Client: Which surface does the binder cover on this target, the OCT domain of the GTPase Obg from Leifsonia xyli subsp. xyli?

Consultant: A largely helical face and its neighbouring loops, with a mix of aromatic, polar and charged side chains. All the structures and binding effects we discuss are computed predictions, not measurements.

Client: The target sequence is: PKTVDDSGFVVKVEGGSEGPVYRVLGAKPERWVAQTDFQNDEAIGYLAARLAKLGVEDQLVRVGAVAGSTVVIGRENGVVFDWEP

The starting minibinder, 91 residues long, is: MSVKEKILELFELIEEAFKDVDSPDIKEFIKEGKELVKNVDEKALKKLFRLEAYFVFDYADYIKNEELRERIANRFKEVIKELKEELEKKQ

A model of the two together, with the target as the first chain:
């Protein structure tokens, strides 16, 4: 259980040279990707599951993202994903 | 320092970081980490990966000091690397 509720996030749809980019901004998603060990395959799975529980996947679908869409979590140095719902 | 000692040192640091937090879940998390030293094998490595994820996603928010949070995250990474290397030596 969590004692701090900073789970708010937004998804911004941005233009990119290869189509829309979906940028996720929020204290918790950004902290999670900054602290995730991307050489830990289980941590990658946990990140995906926690983002889904937070509602990020639902919001991505709502704003038009599809399989293979580019998702960025964070600002200019954000972590880039090819999204696989 | 042996991998076993480094695992214990990590979870002692974690225990100190949470000393003022009264949470059965966190107490069990720390206990599970300390018990890894009983058998440092591939199962222990997999459990350590899971404990790393639990820290990042479930428990780190209890620690207000960002520097301490980052220190613990980095120590997890170092201990995991060293355990992987030790297991490869058994080949």
């Amino acid at each position: 259980p969590k004692t701090v509720d900073d789970s708010g996030f937004v998804v911004k749809v941005e233009g990119g040279s290869e189509g829309p980019v979906y940028r996720v901004l929020g204290a918790k998603p950004e902290r999670w990707v900054a602290q995730t060990d991307f050489q830990n395959d289980e941590a990658i799975g946990y990140l995906a599951a926690r983002l889904a529980k937070l509602g990020v996947e639902d919001q991505l679908v709502r704003v038009g993202a599809v399989a293979g869409s580019t998702v960025v979590i964070g600002r200019e140095n954000g972590v880039v994903f090819d999204w696989e719902p | 320092m042996s991998v076993k000692e480094k695992i214990l040192e990590l979870f002692e640091l974690i225990e100190e970081a949470f000393k003022d937090v009264d949470s059965p879940d966190i107490k069990e998390f720390i206990k599970e980490g300390k018990e890894l030293v009983k058998n440092v094998d591939e199962k222990a490595l997999k459990k350590l990966f899971r404990l790393e994820a639990y820290f990042v996603f479930d428990y780190a928010d209890y620690i207000k000091n960002e520097e301490l949070r980052e220190r613990i995250a980095n120590r997890f990474k170092e201990v995991i690397k060293e355990l992987k290397e030790e297991l490869e030596k058994k080949q």

Round 1 is A53I, in binder helix 3. The starting design has no reliable pose, so the alanine's contacts are unknown. Is the effect on affinity enhancing, neutral or detrimental?

Consultant: Enhancing, by prediction. I53 rests against target E42, A43 and Y46, probably filling space that alanine cannot reach. This becomes the running best.

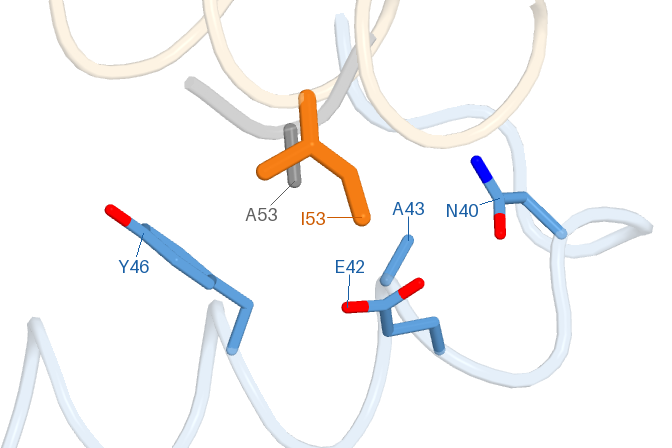
A53I is shown with the old side chain in gray, the new one in orange, and target N40, E42, A43 and Y46 in blue. Dashes in these pictures mark polar contacts in a single prediction; the text follows the consensus of the predictions, so the two can differ.

Client: Round 2 is F49H+I53E. Binder F49 lies against target N40 and makes a backbone hydrogen bond to it, while I53 covers the patch just described. Would this compromise the binder's hold?

Consultant: Yes, severely in the prediction, and no dependable pose remains. A glutamate beside target E42 plausibly swaps packing for repulsion, though the histidine may contribute.

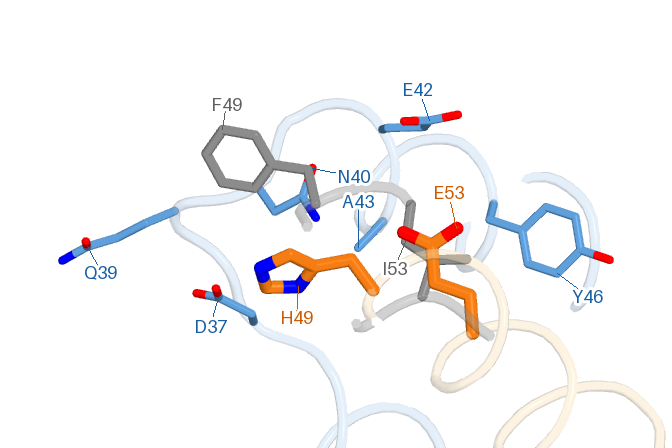
F49H+I53E is shown near target N40, E42, A43 and Y46.

Client: Round 3 is E52M. Binder E52, in helix 3, hydrogen-bonds to target N40 and presses against the similarly charged D37. Would binding be better or worse?

Consultant: Neither; it is predicted to be similar. M52 only grazes target Q35, while binder Y54 and V56 gain contacts and F49 and K77 lose some. Relieved repulsion may offset the lost hydrogen bonds. The running best stands.

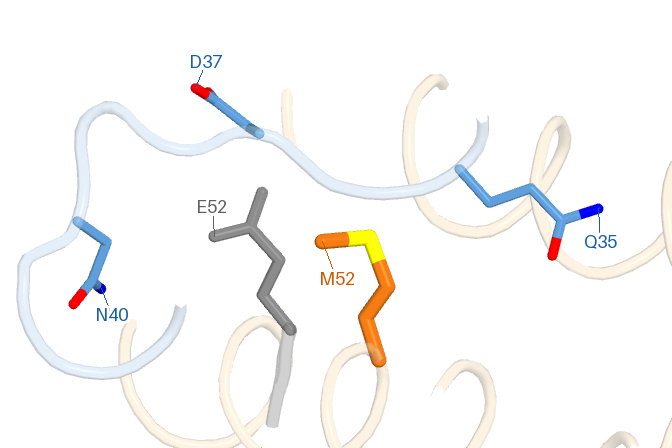
E52M is shown beside target Q35, D37 and N40.

Client: Suppose round 4 introduces D58L+K84R. Binder D58, in helix 3, forms a salt bridge with target R50, and K84, in helix 4, skims target Q39. What happens to binding?

Consultant: It is expected to weaken. L58 hardly reaches target R50, and R84 stays marginal. The lost salt bridge is the likelier cause, though it is not isolated.

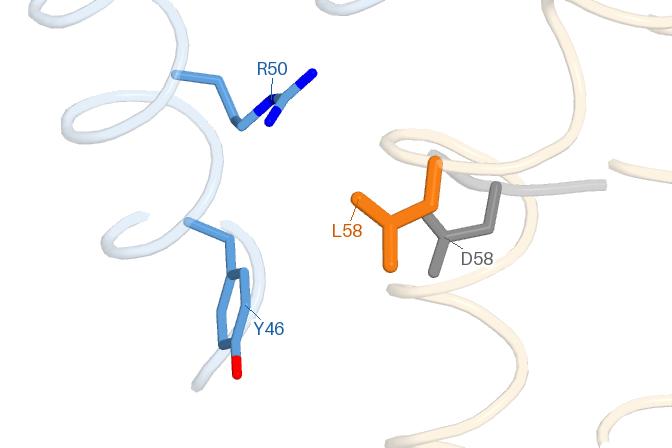
D58L is shown with target Y46 and R50.

Client: Round 5 is F57R+D58E. Next to that bridging aspartate, binder F57 nestles among target W32, Y46, L47 and R50, with a backbone hydrogen bond to the arginine. How do you classify the effect?

Consultant: As strongly detrimental in the model, with no trustworthy pose. A largely hydrophobic pocket edged by arginine probably resists another positive charge, although D58E could also hurt.

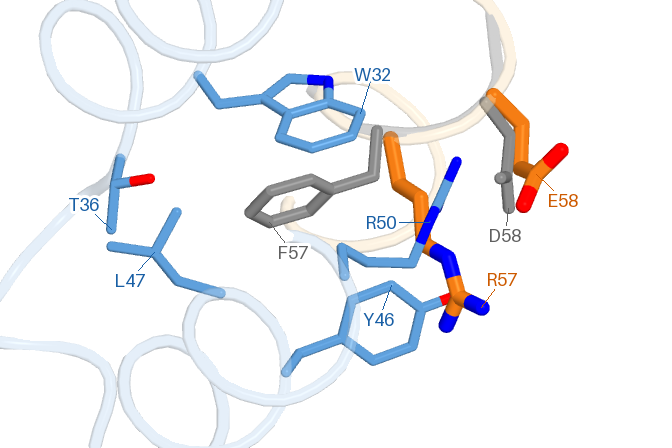
F57R+D58E is laid onto the earlier design's pose beside target W32, Y46, L47 and R50.

Client: Round 6 is F57I+I80L, changing that pocket residue and a helix 4 residue that brushes target D37. Would the hold suffer?

Consultant: Yes, it is predicted to loosen, and the pose becomes uncertain. Isoleucine, shorter and branched near the backbone, may fit the pocket poorly, but I80L could share the blame.

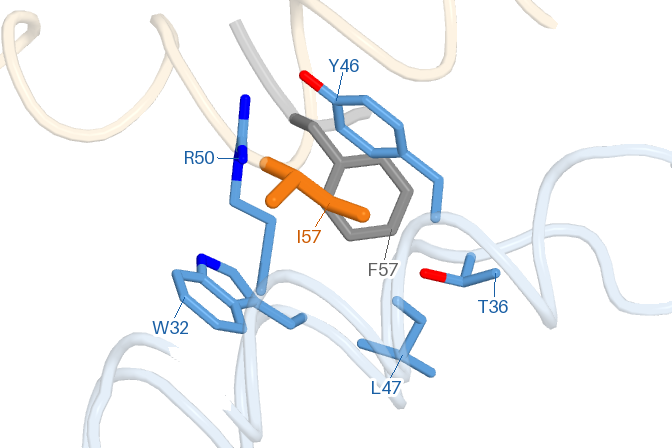
F57I is shown among target W32, Y46, L47 and R50.

Client: Round 7 is F57M alone, in the same pocket. Better or worse?

Consultant: Neither, by prediction. M57 keeps the ring's packing partners and adds target T36, while nearby contacts shift both ways. Flexible, nonpolar methionine seems able to mould itself to the pocket. The running best keeps F57.

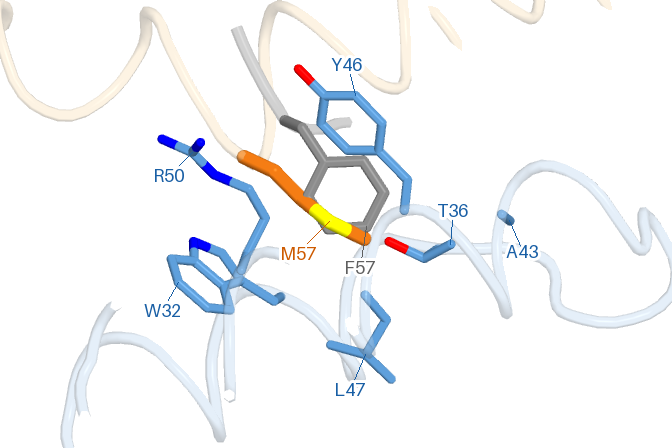
F57M is shown among target W32, T36, Y46, L47 and R50.

Client: Suppose round 8 brings F49W+I80F, at the binder positions that lean on target N40 and brush D37. What happens?

Consultant: Little change in binding is expected. W49 still meets target N40, and F80 finds no lasting partner. Binder K77 gains a hydrogen bond as E52 loses contacts. Extra bulk seems to offer little, and neither change is kept.

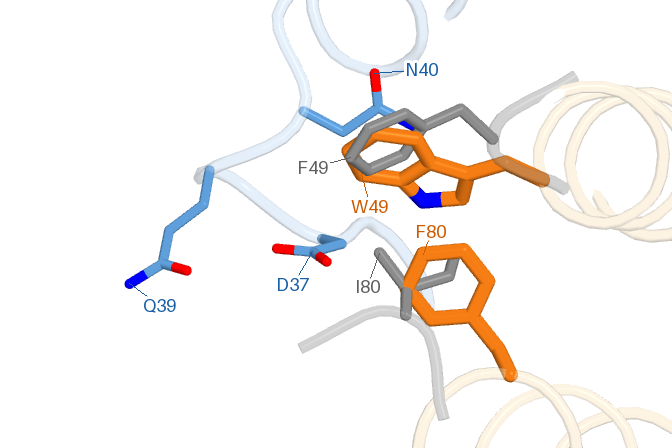
F49W+I80F is shown near target D37, Q39 and N40.

Client: Round 9 is R50Y+I53F. The binder's own R50, in helix 3, makes a salt bridge with target E42, and I53 sits on E42, A43 and Y46. Enhancing, neutral or detrimental?

Consultant: Very detrimental, as computed, leaving no credible pose. Phenylalanine may be too bulky where isoleucine fits. The salt bridge is also removed, and this pair cannot separate the effects.

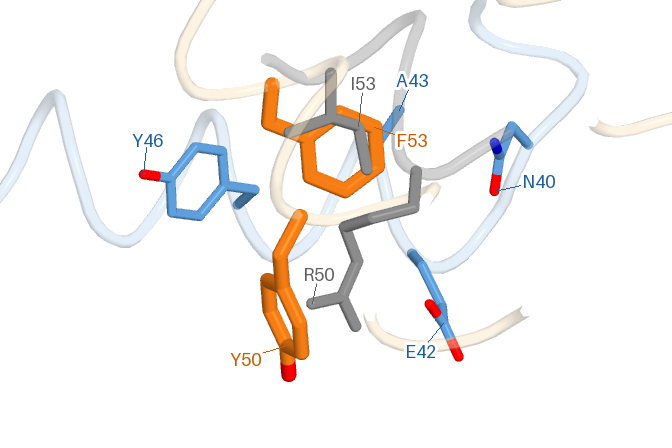
R50Y+I53F is shown against target E42, A43 and Y46.

Client: Round 10 is R50W, replacing only that partner of target E42. Would it compromise the hold?

Consultant: Unlikely; the predicted hold stays about the same. W50 lies on target E42 and Y46, and binder D58 also gains contact with Y46. New packing may replace the salt bridge, which points some suspicion at I53F in the previous round. The running best keeps its arginine.

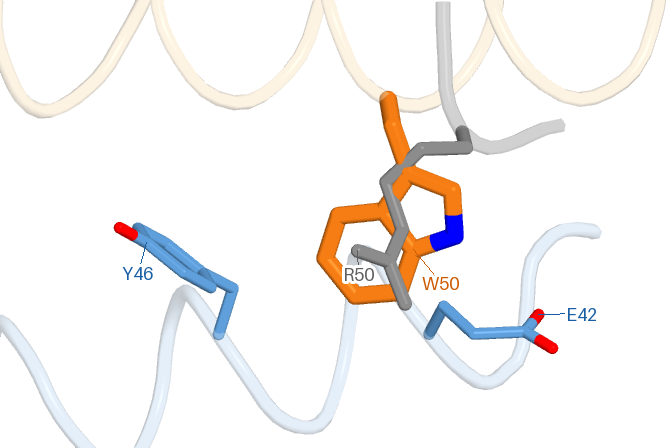
R50W is shown with target E42 and Y46.

Client: Round 11 is F57W, replacing the ring held by target W32, Y46, L47 and R50. Would the binder bind better or worse?

Consultant: Far worse, the prediction says, and it cannot be placed reliably. Since methionine is tolerated, the rigid double ring is probably too large for this pocket.

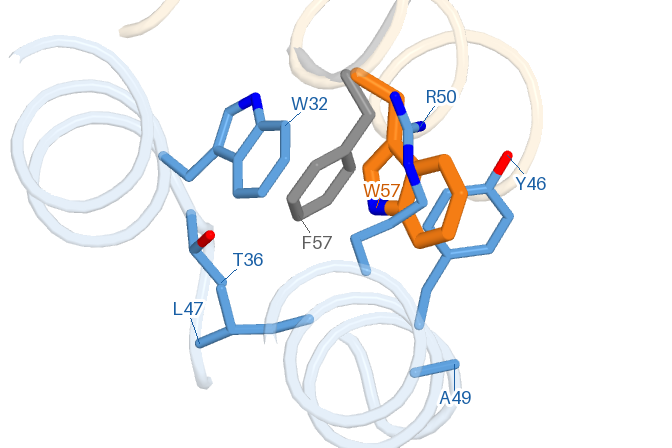
F57W is laid onto the earlier design's pose among target W32, Y46, L47 and R50.

Client: Suppose round 12 puts D58P+D61P into helix 3. D58 pairs with target R50, and D61 with target K28 and R31. What becomes of binding?

Consultant: It is predicted to weaken sharply, with no settled pose. Prolines cannot form those salt bridges and, lacking a backbone amide hydrogen, probably distort the helix too.

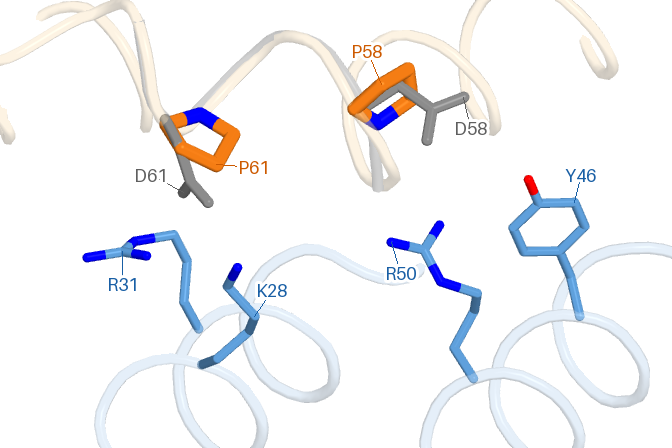
D58P+D61P is laid onto the earlier design's pose near target K28, R31 and R50.

Client: Round 13 is E12D+F49E. Binder E12, in helix 1, has no stable target contact, and F49 rests on target N40. How would you classify this?

Consultant: Strongly enhancing, by prediction, and both changes enter the running best. D12 still has no partner, and E49 sits near the like charge of target D37. Binder V56 and K77 gain hydrogen bonds to target W32 and Q35, while binder E52 leaves D37 and N40. That rearrangement may help, but the contacts do not explain so large a gain.

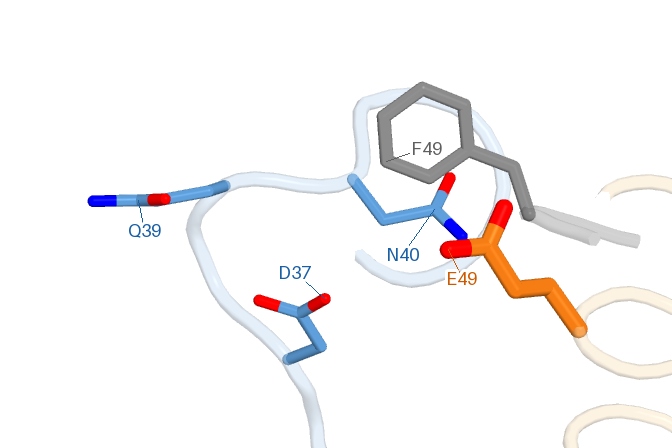
F49E is shown beside target D37, Q39 and N40.

Client: Round 14 is K34R+E52K. Binder K34, in helix 2, has no regular partner, and E52 now only grazes target Q35. Is the hold likely to suffer?

Consultant: Unlikely; it is predicted to tighten, and both changes join the running best. K52 hydrogen-bonds to the backbone of target Q35, which binder K77 gives up, and R34 stays uninvolved. Lysine can donate to a backbone carbonyl where glutamate cannot, a plausible reason, though E52K is not tested alone.

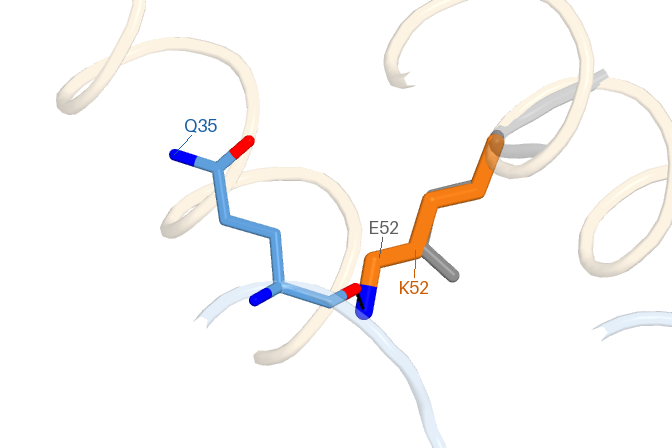
E52K is shown with target Q35.

Client: Round 15 is E49P+I63W. Binder E49 lies near target D37, and I63, in a loop, just reaches target V4. Better or worse?

Consultant: Much worse in the model, with no convincing pose. Proline may disturb helix 3, or tryptophan may crowd the loop.

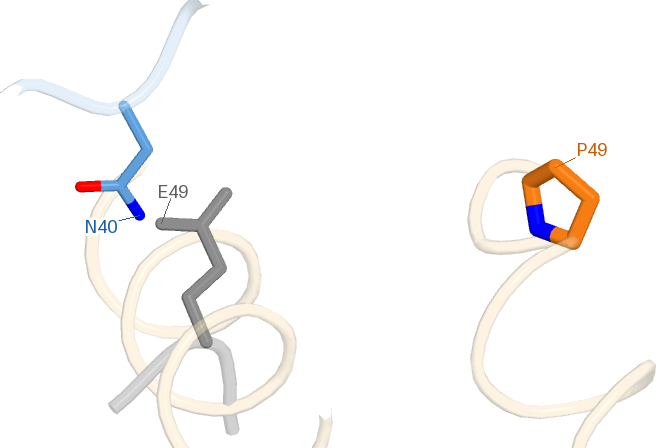
E49P is laid onto the earlier design's pose beside target N40.

Client: Suppose round 16 introduces D58E+D61Y. D58 bridges to target R50. D61 bridges to target K28 and R31, touches T3, sits near D6 and shares a backbone hydrogen bond with V4. What happens?

Consultant: Binding is expected to weaken greatly. E58 keeps its bridge and adds a hydrogen bond to target Y46, while Y61 merely lies against K28 and R31. Losing the charge at 61 is the likelier cause, despite a new bridge from binder E70 to target R31, but D58E is not cleared.

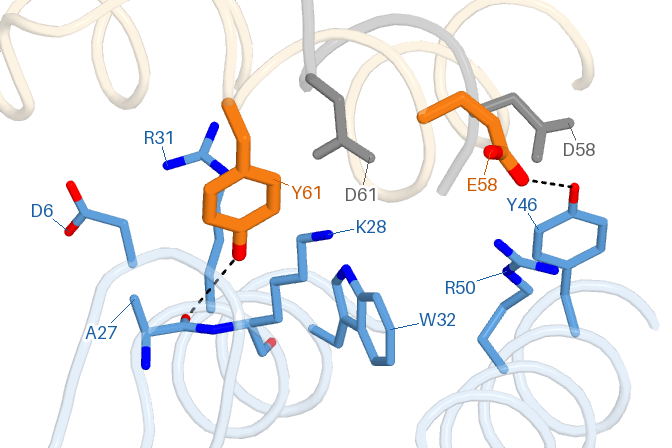
D58E+D61Y is shown with target K28, R31, Y46 and R50.

Client: Round 17 is E49Q+E85K, replacing the acid near target D37 and a helix 4 residue without lasting contacts. Enhancing, neutral or detrimental?

Consultant: Neutral, as predicted, so the running best stands. Q49 skims target N40, and K85 finds no partner. The gain in round 13 apparently does not depend on a negative charge at 49.

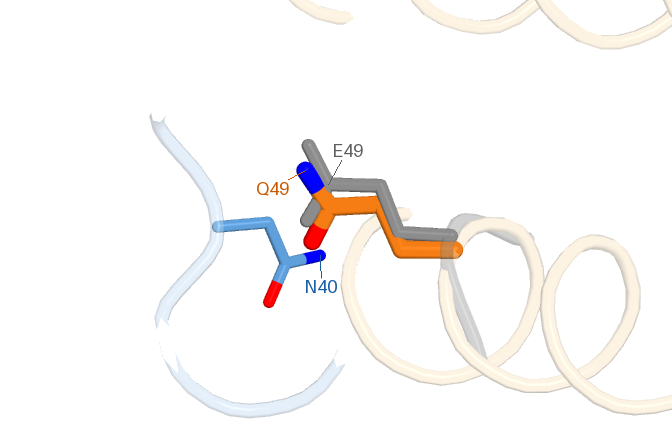
E49Q is shown beside target N40.

Client: Round 18 is F57A+K84E. Binder F57 fills its pocket, and K84 now brushes target D37. Would this compromise the hold?

Consultant: Yes, badly, by prediction, and no reliable pose emerges. Alanine probably leaves the pocket empty, and an acid near target D37 might add repulsion.

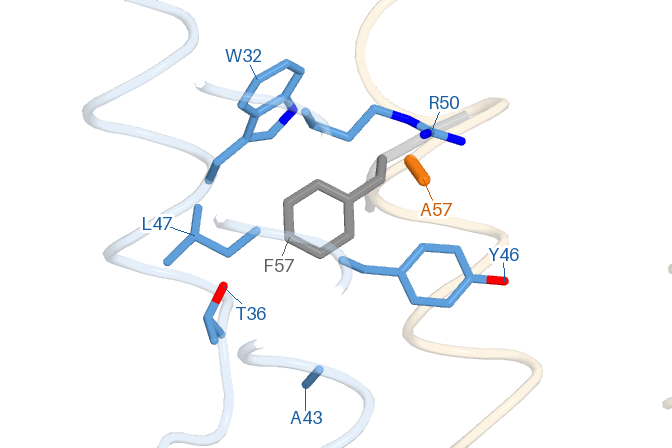
F57A is laid onto the earlier design's pose among target W32, Y46, L47 and R50.

Client: Round 19 is F57Y+Y62L, changing the pocket ring and a helix 3 tyrosine that rests on target K2 and T3. Would binding be better or worse?

Consultant: Far worse, as modelled. Y57 keeps the pocket contacts and hydrogen-bonds to target T36, while L62 loses steady contact. Burying a hydroxyl may be costly, or the lost packing at 62 may matter more.

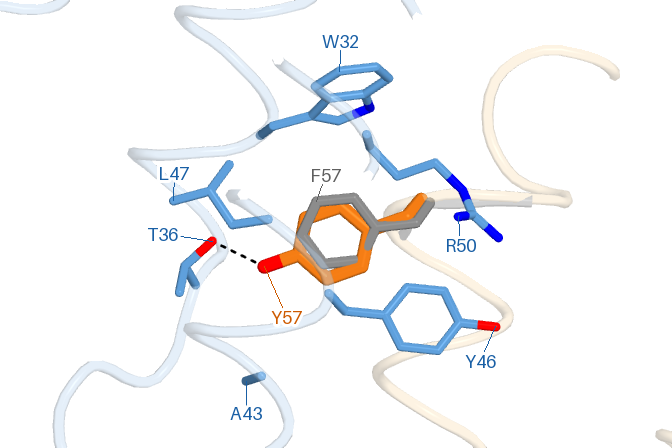
F57Y is shown among target W32, T36, Y46, L47 and R50.

Client: Which design is best overall?

Consultant: The one from round 14, carrying E12D+K34R+F49E+E52K+A53I. It is predicted to bind far better than the start, with a confidently modelled interface. Its sequence is: MSVKEKILELFDLIEEAFKDVDSPDIKEFIKEGRELVKNVDEKALKKLERLKIYFVFDYADYIKNEELRERIANRFKEVIKELKEELEKKQ

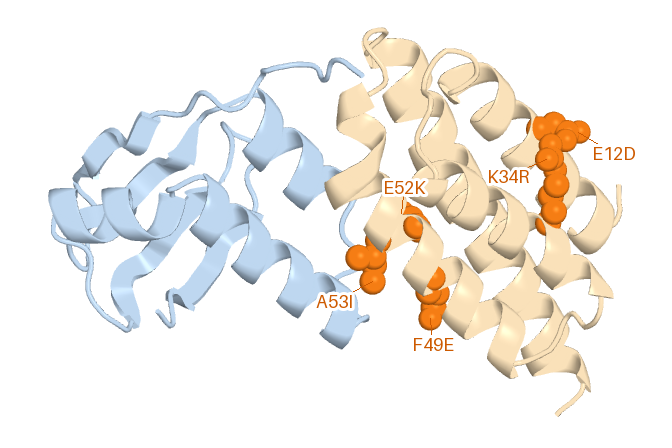
The final complex is shown with the target in pale blue, the binder in pale orange and the side chains that differ from the start as orange spheres.

Client: So what does this target want from a binder?

Consultant: The predictions favor an interface built on helix 3, with a closely fitted nonpolar centre. That means isoleucine at binder position 53, against target E42, A43 and Y46, and phenylalanine or methionine at 57, among target W32, Y46, L47 and R50. Binder Y54 and V56 pack alongside.

Around that centre, they favor aspartates at 58 and 61, facing target R50, K28 and R31, tyrosine at 62 against target K2 and T3, lysine at 52 reaching the backbone of target Q35, and glutamate or glutamine at 49. These preferences come from paired changes, so they are less certain. Binder position 50 accepts arginine or tryptophan.

The designs predicted to fare poorly suggest avoiding charged or aromatic residues at 53, and tiny, charged, oversized or beta-branched ones at 57, perhaps tyrosine too. They also argue against removing the acids at 58 and 61 or putting proline into helix 3.